User: The target is a DUF2750 domain-containing protein from Pseudomonadota.

Target sequence: MTTQHPLLQMNAFERLEASVELIKTSGKLFILKDEHGCVMLTTDDEDGIPVWPESSLALLWATEDWSDCEAMEISTKDFLTKWVGGMTQDNLTVMICPVPGEEGEVMEPEEFAQQI

Starting minibinder: PEESLLRISERGRRRLAEALAAAGYDGWDLSASRLPVRILEEEPDYERREAVKVFEVLSGDRPARVRVPYRRLGDGIPPSALFASEDAPIEIIQ

In silico complex, binder last:
């Protein structure tokens, strides 16, 4: 039996800090996608793309109504070169490591990119 | 074209409901987080530098054909859901 992932015991800001360190170390992050594309969430009337430092954390969402979602790895290089510009242009935010029942910290894509 | 379930955000739901009402559709059940659709096509609009997702919404008394522009992310990945990008008008194709 394994314990829950340590980030699940953290609040949103703590998860942000831990996620940044993990992404810097691994050089990659994860999103969710389904057959129609990359998953987005709405919070406080803003649309954003949730990201996770590890696929296991993203896949916590892949149950019940979300069971058709898959985790997709994005290298830090690809995120910076292929995602940030488009997200900024569409006024999309990044939500860092939301967990079921709790949102993650929300920030602008360029601000997040500076930290990873 | 295959039938599937398209995720829809709360803002996307409101935007779609407004567009449907303006086009004279009513009686649609948009309360679910998943919308039964039939994807017809995704087309780039090179003149406008956008891409477009066209689908039929299947949850009403008759199918409603919907056109939604989107921007490509990553290597051209569309959004998986109708979301609340307010600057991208939703068009009902009559």
């Amino acid at each position: 039996m394994t314990t829950q992932h340590p980030l699940l015991q953290m609040n949103a800001f703590e998860r942000l800090e831990a996620s940044v360190e993990l992404i810097k170390t691994s050089g990659k992050l994860f999103i969710l996608k389904d057959e129609h594309g990359c998953v987005m969430l709405t919070t406080d009337d803003e649309d954003g793309i949730p990201v996770w430092p590890e696929s296991s954390l993203a896949l916590l969402w892949a149950t019940e109504d979300w069971s058709d979602c898959e985790a997709m790895e994005i290298s830090t290089k690809d995120f910076l070169t292929k995602w940030v510009g488009g997200m900024t242009q569409d006024n999309l935010t990044v939500m860092i490591c939301p967990v079921p029942g709790e949102e993650g910290e929300v920030m602008e894509p360029e601000e997040f990119a500076q930290q990873i | 074209p295959e039938e599937s379930l398209l995720r829809i955000s709360e803002r996307g739901r409101r935007r779609l409901a407004e567009a449907l009402a303006a086009a004279g559709y009513d009686g649609w059940d948009l309360s679910a987080s998943r919308l039964p659709v039939r994807i017809l096509e995704e087309e780039p609009d090179y003149e406008r530098r956008e891409a477009v997702k066209v689908f039929e919404v299947l949850s009403g008394d008759r199918p409603a054909r919907v056109r939604v522009p989107y921007r490509r992310l990553g290597d051209g990945i569309p959004p998986s859901a109708l979301f609340a990008s307010e600057d991208a008008p939703i068009e009902i194709i009559q």

What is the site like?

Model: The binder meets target loops bearing His36, Cys38, Met40 and several aspartates, plus a helix carrying Trp83 and Asp90. All structures and outcomes here are computed, not measured, with each effect drawn from comparing modelled interfaces.

User: Consider L5R+I39V+K53R in the binder's strands. Does it raise, lower or preserve binding?

Model: It raises predicted binding and becomes the running best. Binder Arg5 loses Leu5's backbone hydrogen bond to target His36, the smaller Val39 only grazes that histidine, and Arg53 bonds to its backbone as lysine did. Elsewhere, binder Arg34 gains a salt bridge to target Asp65. No single change can be credited.

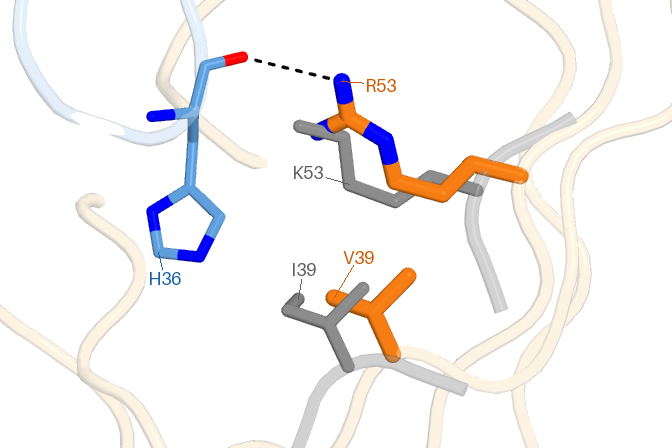
K53R and I39V near target His36, with old side chains gray, new ones orange and target residues blue. Dashes in these pictures mark polar contacts in a single prediction; a bond that most other predictions lack is treated as absent in the text.

User: Does L6S+R14D+S80Y make the association less stable?

Model: No, predicted stability is about the same, so the running best stays. The binder shifts, and its loop residue Tyr80 trades serine's hydrogen bonds with target Cys38 for packing that extends to Met40, Ile49 and Leu92. Binder Ser6 scarcely reaches target His36, and Asp14 has no steady partner. Gains and losses may cancel.

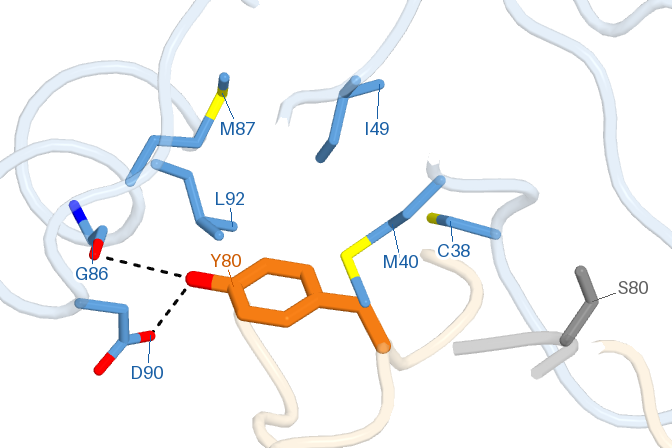
S80Y near target Met40, Ile49 and Leu92, with the old binder laid onto the new pose.

User: Does S9P+S80I, in the binder's loops, improve complementarity?

Model: Yes, predicted binding improves greatly, making this the running best. The pose moves: binder Pro9 rests on target Met40 and Leu41, replacing serine's hydrogen bond to Asp47, while binder Ile80 nestles against target Cys38, Ile49 and Leu92. Covering these nonpolar side chains probably helps, though the changes aren't tested separately.

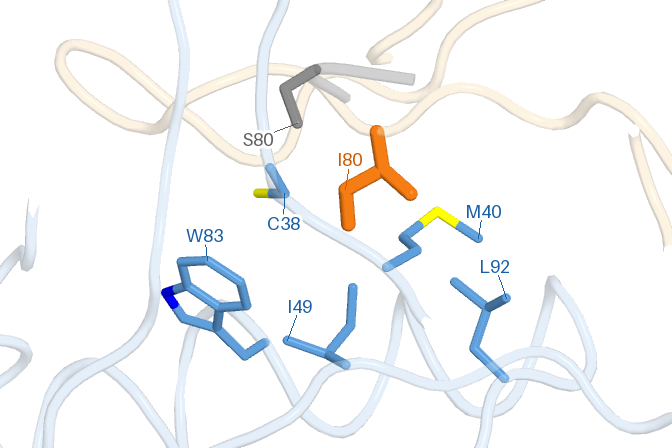
S80I near target Cys38, Ile49 and Leu92, with the old binder laid onto the new pose.

User: Consider R5M+L6E in the first strand. Does binding rise, fall or hold?

Model: It falls in the prediction. Binder Met5 keeps the backbone bond Arg5 makes to target His36 in this pose, and Glu6 adds a hydrogen bond to leucine's packing there. These contacts don't explain the decline.

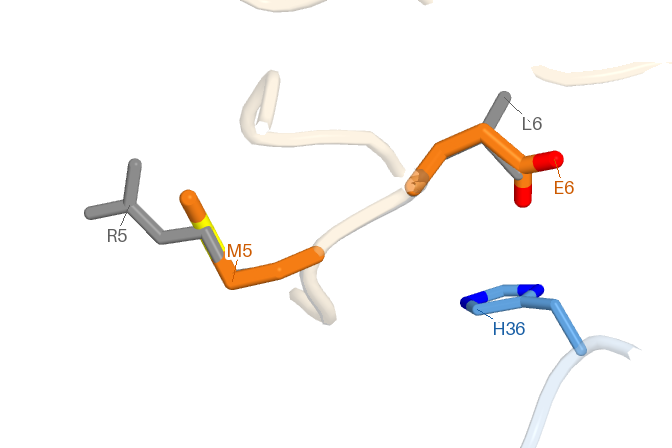
L6E and R5M beside target His36.

User: Does S4L+R14N destabilize the association?

Model: Yes, it is predicted to be far less stable. Binder Leu4 touches target His36 but lacks serine's hydrogen-bonding hydroxyl. In the binder's helix, neutral Asn14 loses arginine's salt bridge to target Asp45. Either loss could matter.

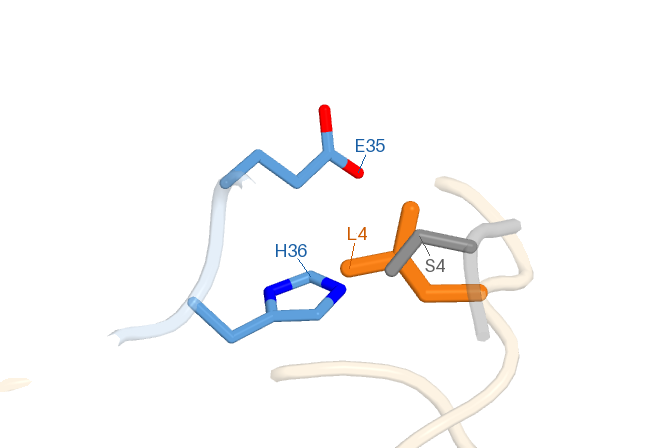
S4L beside target Glu35 and His36.

User: Does S4K+R5T improve the fit?

Model: No, modelled binding worsens. Binder Lys4 pairs with target Glu35 instead of bonding to His36, while Thr5 retains its backbone bond. The new salt bridge apparently fails to compensate.

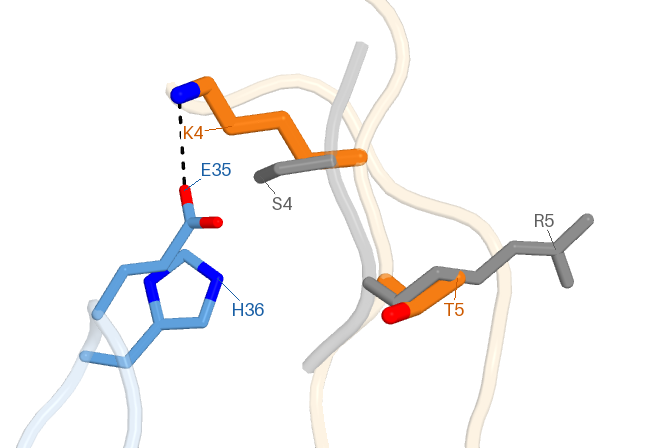
S4K and R5T near target Glu35 and His36.

User: Consider R7K+P78N. What happens to binding?

Model: Predicted binding drops sharply. On the binder's first strand, Lys7 keeps arginine's salt bridges to target Asp34 and Asp68 but loses its bond to the Asp65 backbone. Binder loop residue Pro78 lay against target Lys33, Gly37, Cys38 and Met72; asparagine reaches only Met72. Preserving charge is not enough for this pair.

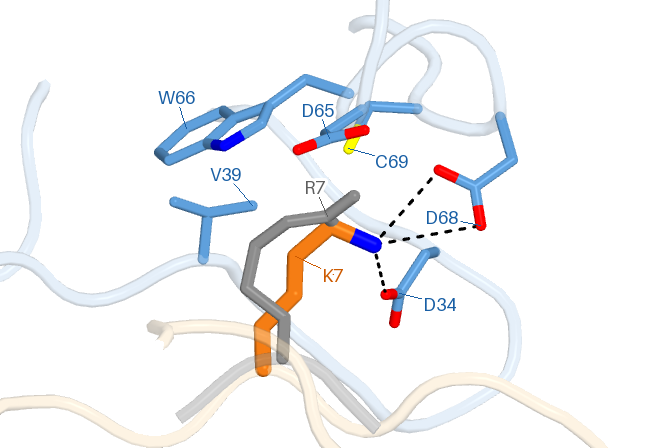
R7K among target Asp34, Asp65, Trp66 and Asp68.

User: Does R7Q+E10R+R11S make the complex less stable?

Model: Yes, according to the prediction. Uncharged binder Gln7 bonds to the backbone of target Met40 but forfeits the salt bridges to Asp34 and Asp68, a plausible cost. In the binder's helix, Arg10 and Ser11 keep backbone bonds to target Thr42, though Ser11 no longer reaches Asp45.

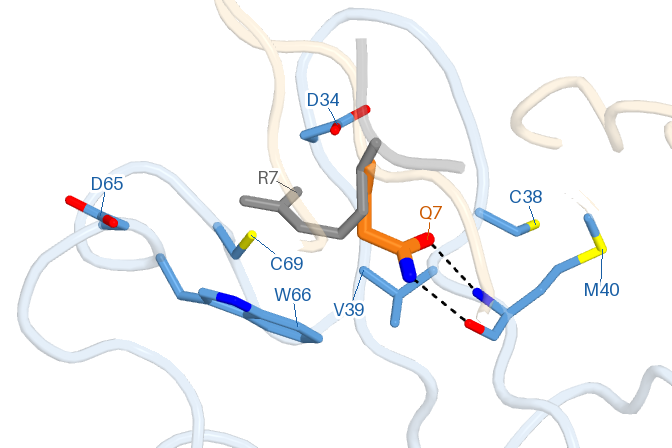
R7Q near target Asp34, Met40 and Trp66.

User: Does E10D+I77L improve complementarity?

Model: No, predicted binding is essentially unchanged, and the running best stands. Binder Asp10 holds target Thr42 through its backbone, which may be why a shorter side chain is tolerated. In the binder's loop, Leu77 keeps contact with target Lys82 but leaves Trp83.

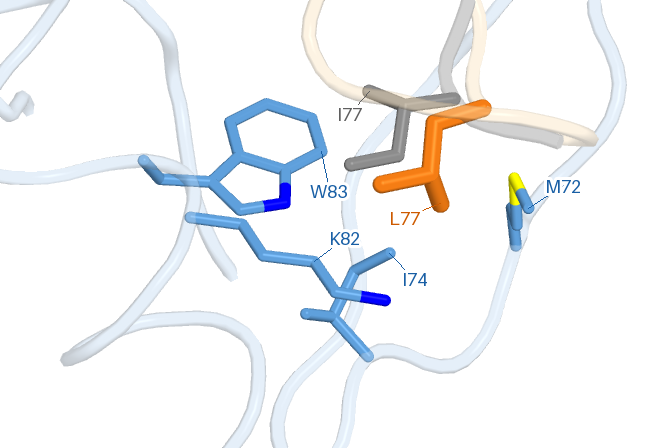
I77L near target Lys82 and Trp83.

User: Consider R11K+I77W+P79L. Is binding raised, lowered or preserved?

Model: It is greatly lowered in the model. Binder Lys11 stays on target Thr42 and bonds to Asp45's backbone, but loses arginine's packing on Asp45 and Asp47. Binder Trp77, perhaps too bulky, finds no steady contact, while Leu79 keeps proline's backbone bond to target Cys38 but leaves Gly37.

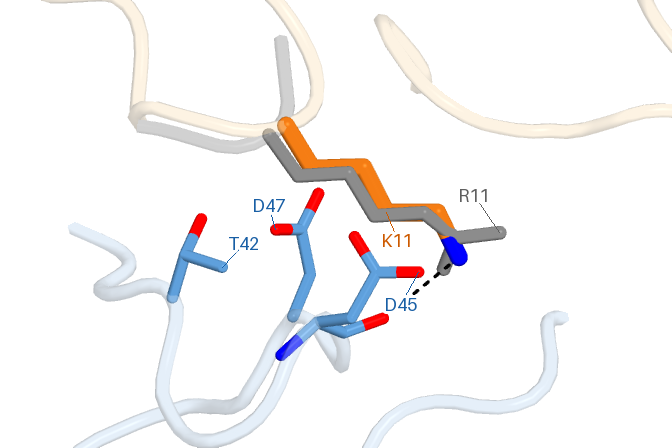
R11K near target Thr42, Asp45 and Asp47.

User: Does S4A+R34L make the association less stable?

Model: Yes, predicted stability declines. Binder Ala4 cannot make serine's hydrogen bond to target His36. On the binder's second strand, Leu34 still touches target Asp65 but loses arginine's bond to its backbone and salt bridge to Asp68. A hydrocarbon seems poorly matched to this acidic patch.

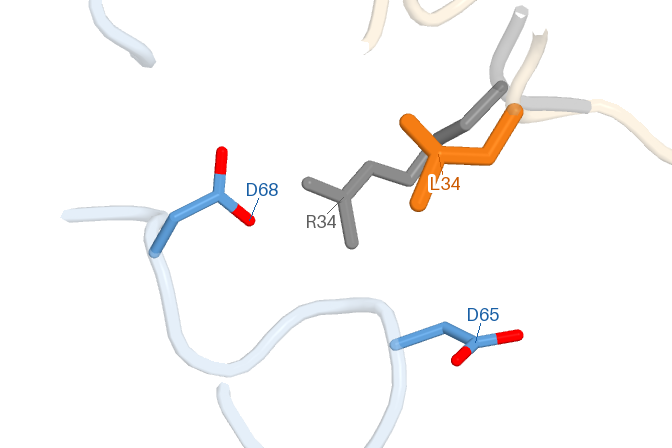
R34L beside target Asp65 and Asp68.

User: Does L6I+R71P+A81N improve the fit?

Model: No, predicted binding is far worse, with no reliable placement to read contacts from. Binder Leu6 had rested on target His36, and Ala81 grazed Met40. Proline cannot reproduce binder Arg71's salt bridge to target Asp90 and might distort its strand, but the cause is unresolved.

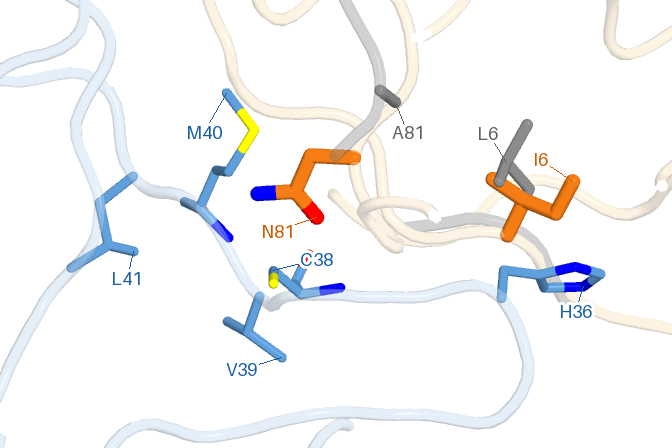
A81N and L6I near target His36 and Met40, with the variant laid onto the earlier pose.

User: Consider R34F+V39Y+L73E. Which way does binding go?

Model: Far down in the prediction, and the binder's position is uncertain. Phenylalanine removes binder Arg34's charge beside target Asp68, tyrosine adds bulk near target His36, and glutamate replaces a loop leucine that lay on target Trp83. Any could contribute.

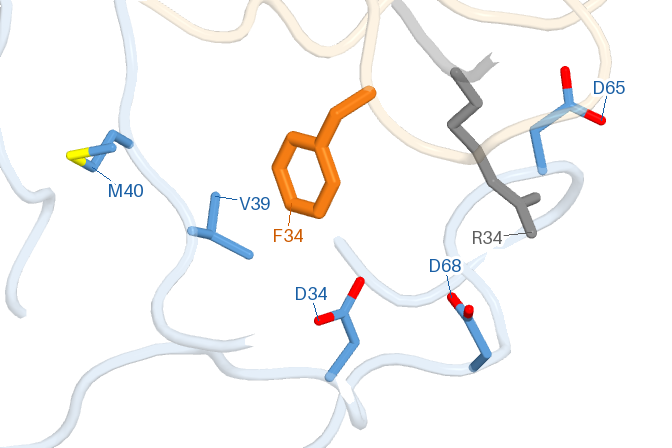
R34F near target Asp65 and Asp68.

User: Does E50L+P63S+Q94N destabilize the association?

Model: No, it is predicted to become more stable, and this candidate is now the running best. These binder positions, in strands and at the chain's end, make no steady target contact before or after. Binder Arg71 gains packing on target Asp90, and Ile80 on Met40, but so do they in an unimproved candidate, leaving the benefit unexplained.

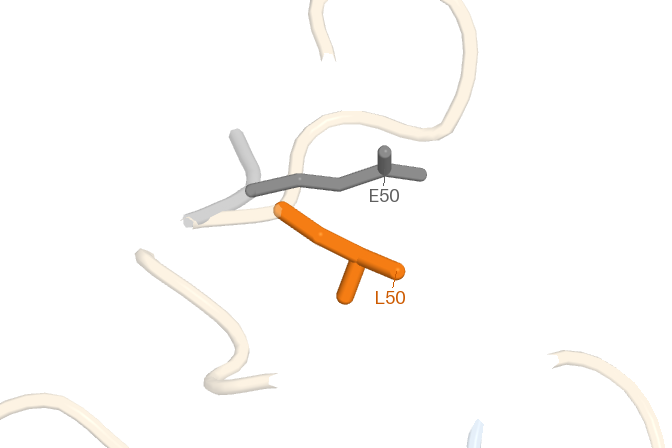
E50L, with no target residue close enough to draw.

User: Does L6T+R7V+P78I improve complementarity?

Model: No, modelled binding worsens greatly, and no dependable pose emerges. Valine cannot supply binder Arg7's salt bridges to target Asp34 and Asp68. Binder Leu6's packing on target His36 and Pro78's around Cys38 may also suffer.

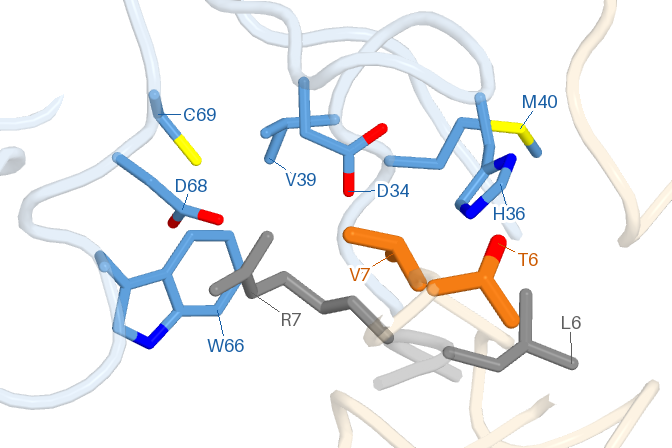
R7V and L6T near target Asp34, His36 and Asp68.

User: Consider Y70F+R71K+L82I. Does it raise, lower or preserve binding?

Model: It lowers predicted binding. On the binder's fourth strand, Phe70 skims target His36 as tyrosine did, and Lys71 keeps the bridge to target Asp90 while adding a bond to Gln89. Binder Ile82 touches that aspartate as leucine did. The contacts offer no clear explanation.

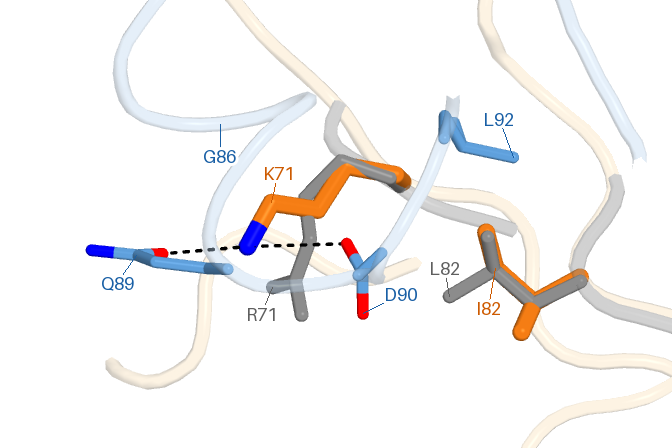
R71K and L82I near target Gln89 and Asp90.

User: Does P9S+V39I+I80R make the association less stable?

Model: Yes, far less stable in the prediction. The pose shifts, and binder Arg80 leaves target Met40, Ile49 and Leu92 to pair with Asp34, while binder Arg7 loses its salt bridges. Binder Ser9 gives up proline's packing on target Met40 and Leu41, and Ile39 rests on His36. Losing nonpolar anchors probably outweighs the new contacts.

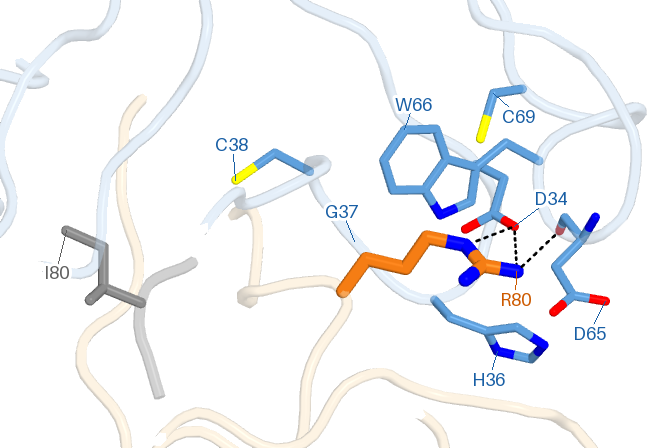
I80R near target Asp34 and Trp66, with the old binder laid onto the new pose.

User: Which design is best overall?

Model: The one carrying L5R+I39V+K53R, S9P+S80I and E50L+P63S+Q94N, which is predicted to bind far better than the start.

Final sequence: PEESRLRIPERGRRRLAEALAAAGYDGWDLSASRLPVRVLEEEPDYERRLAVRVFEVLSGDRSARVRVPYRRLGDGIPPIALFASEDAPIEIIN

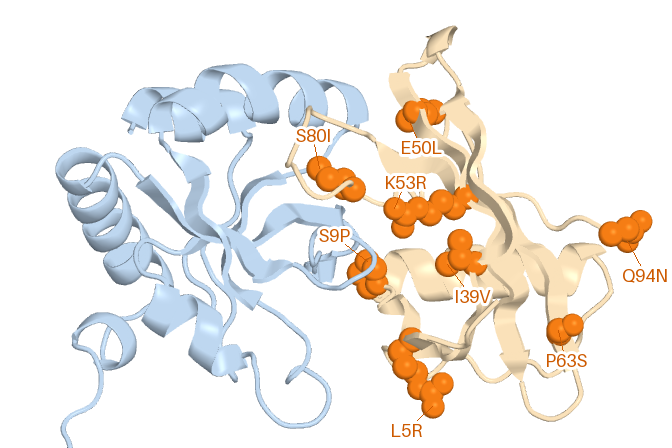
The final complex, with the target pale blue, the binder pale orange and side chains differing from the start as orange spheres.

User: What does this target want from a binder?

Model: The predictions favor nonpolar packing flanked by positive charge, though grouped changes make individual roles inferences. Binder Pro9 and Ile80 cover the target's Met40, Leu41, Ile49 and Leu92. Binder Pro78 and Pro79 fit around target Gly37 and Cys38, and aliphatic side chains at binder 73 and 77 suit the target helix near Trp83.

Binder arginines at 7 and 34 suit the acidic patch around target Asp34, Asp65 and Asp68, those at 11 and 14 suit Asp45, and Arg71 suits Asp90. Binder Ser4 supplies a hydroxyl for target His36.

The predictions argue against replacing binder Ser4, removing charge at 7 or 34, putting arginine at 80 or tryptophan at 77, and assuming lysine can stand in for arginine.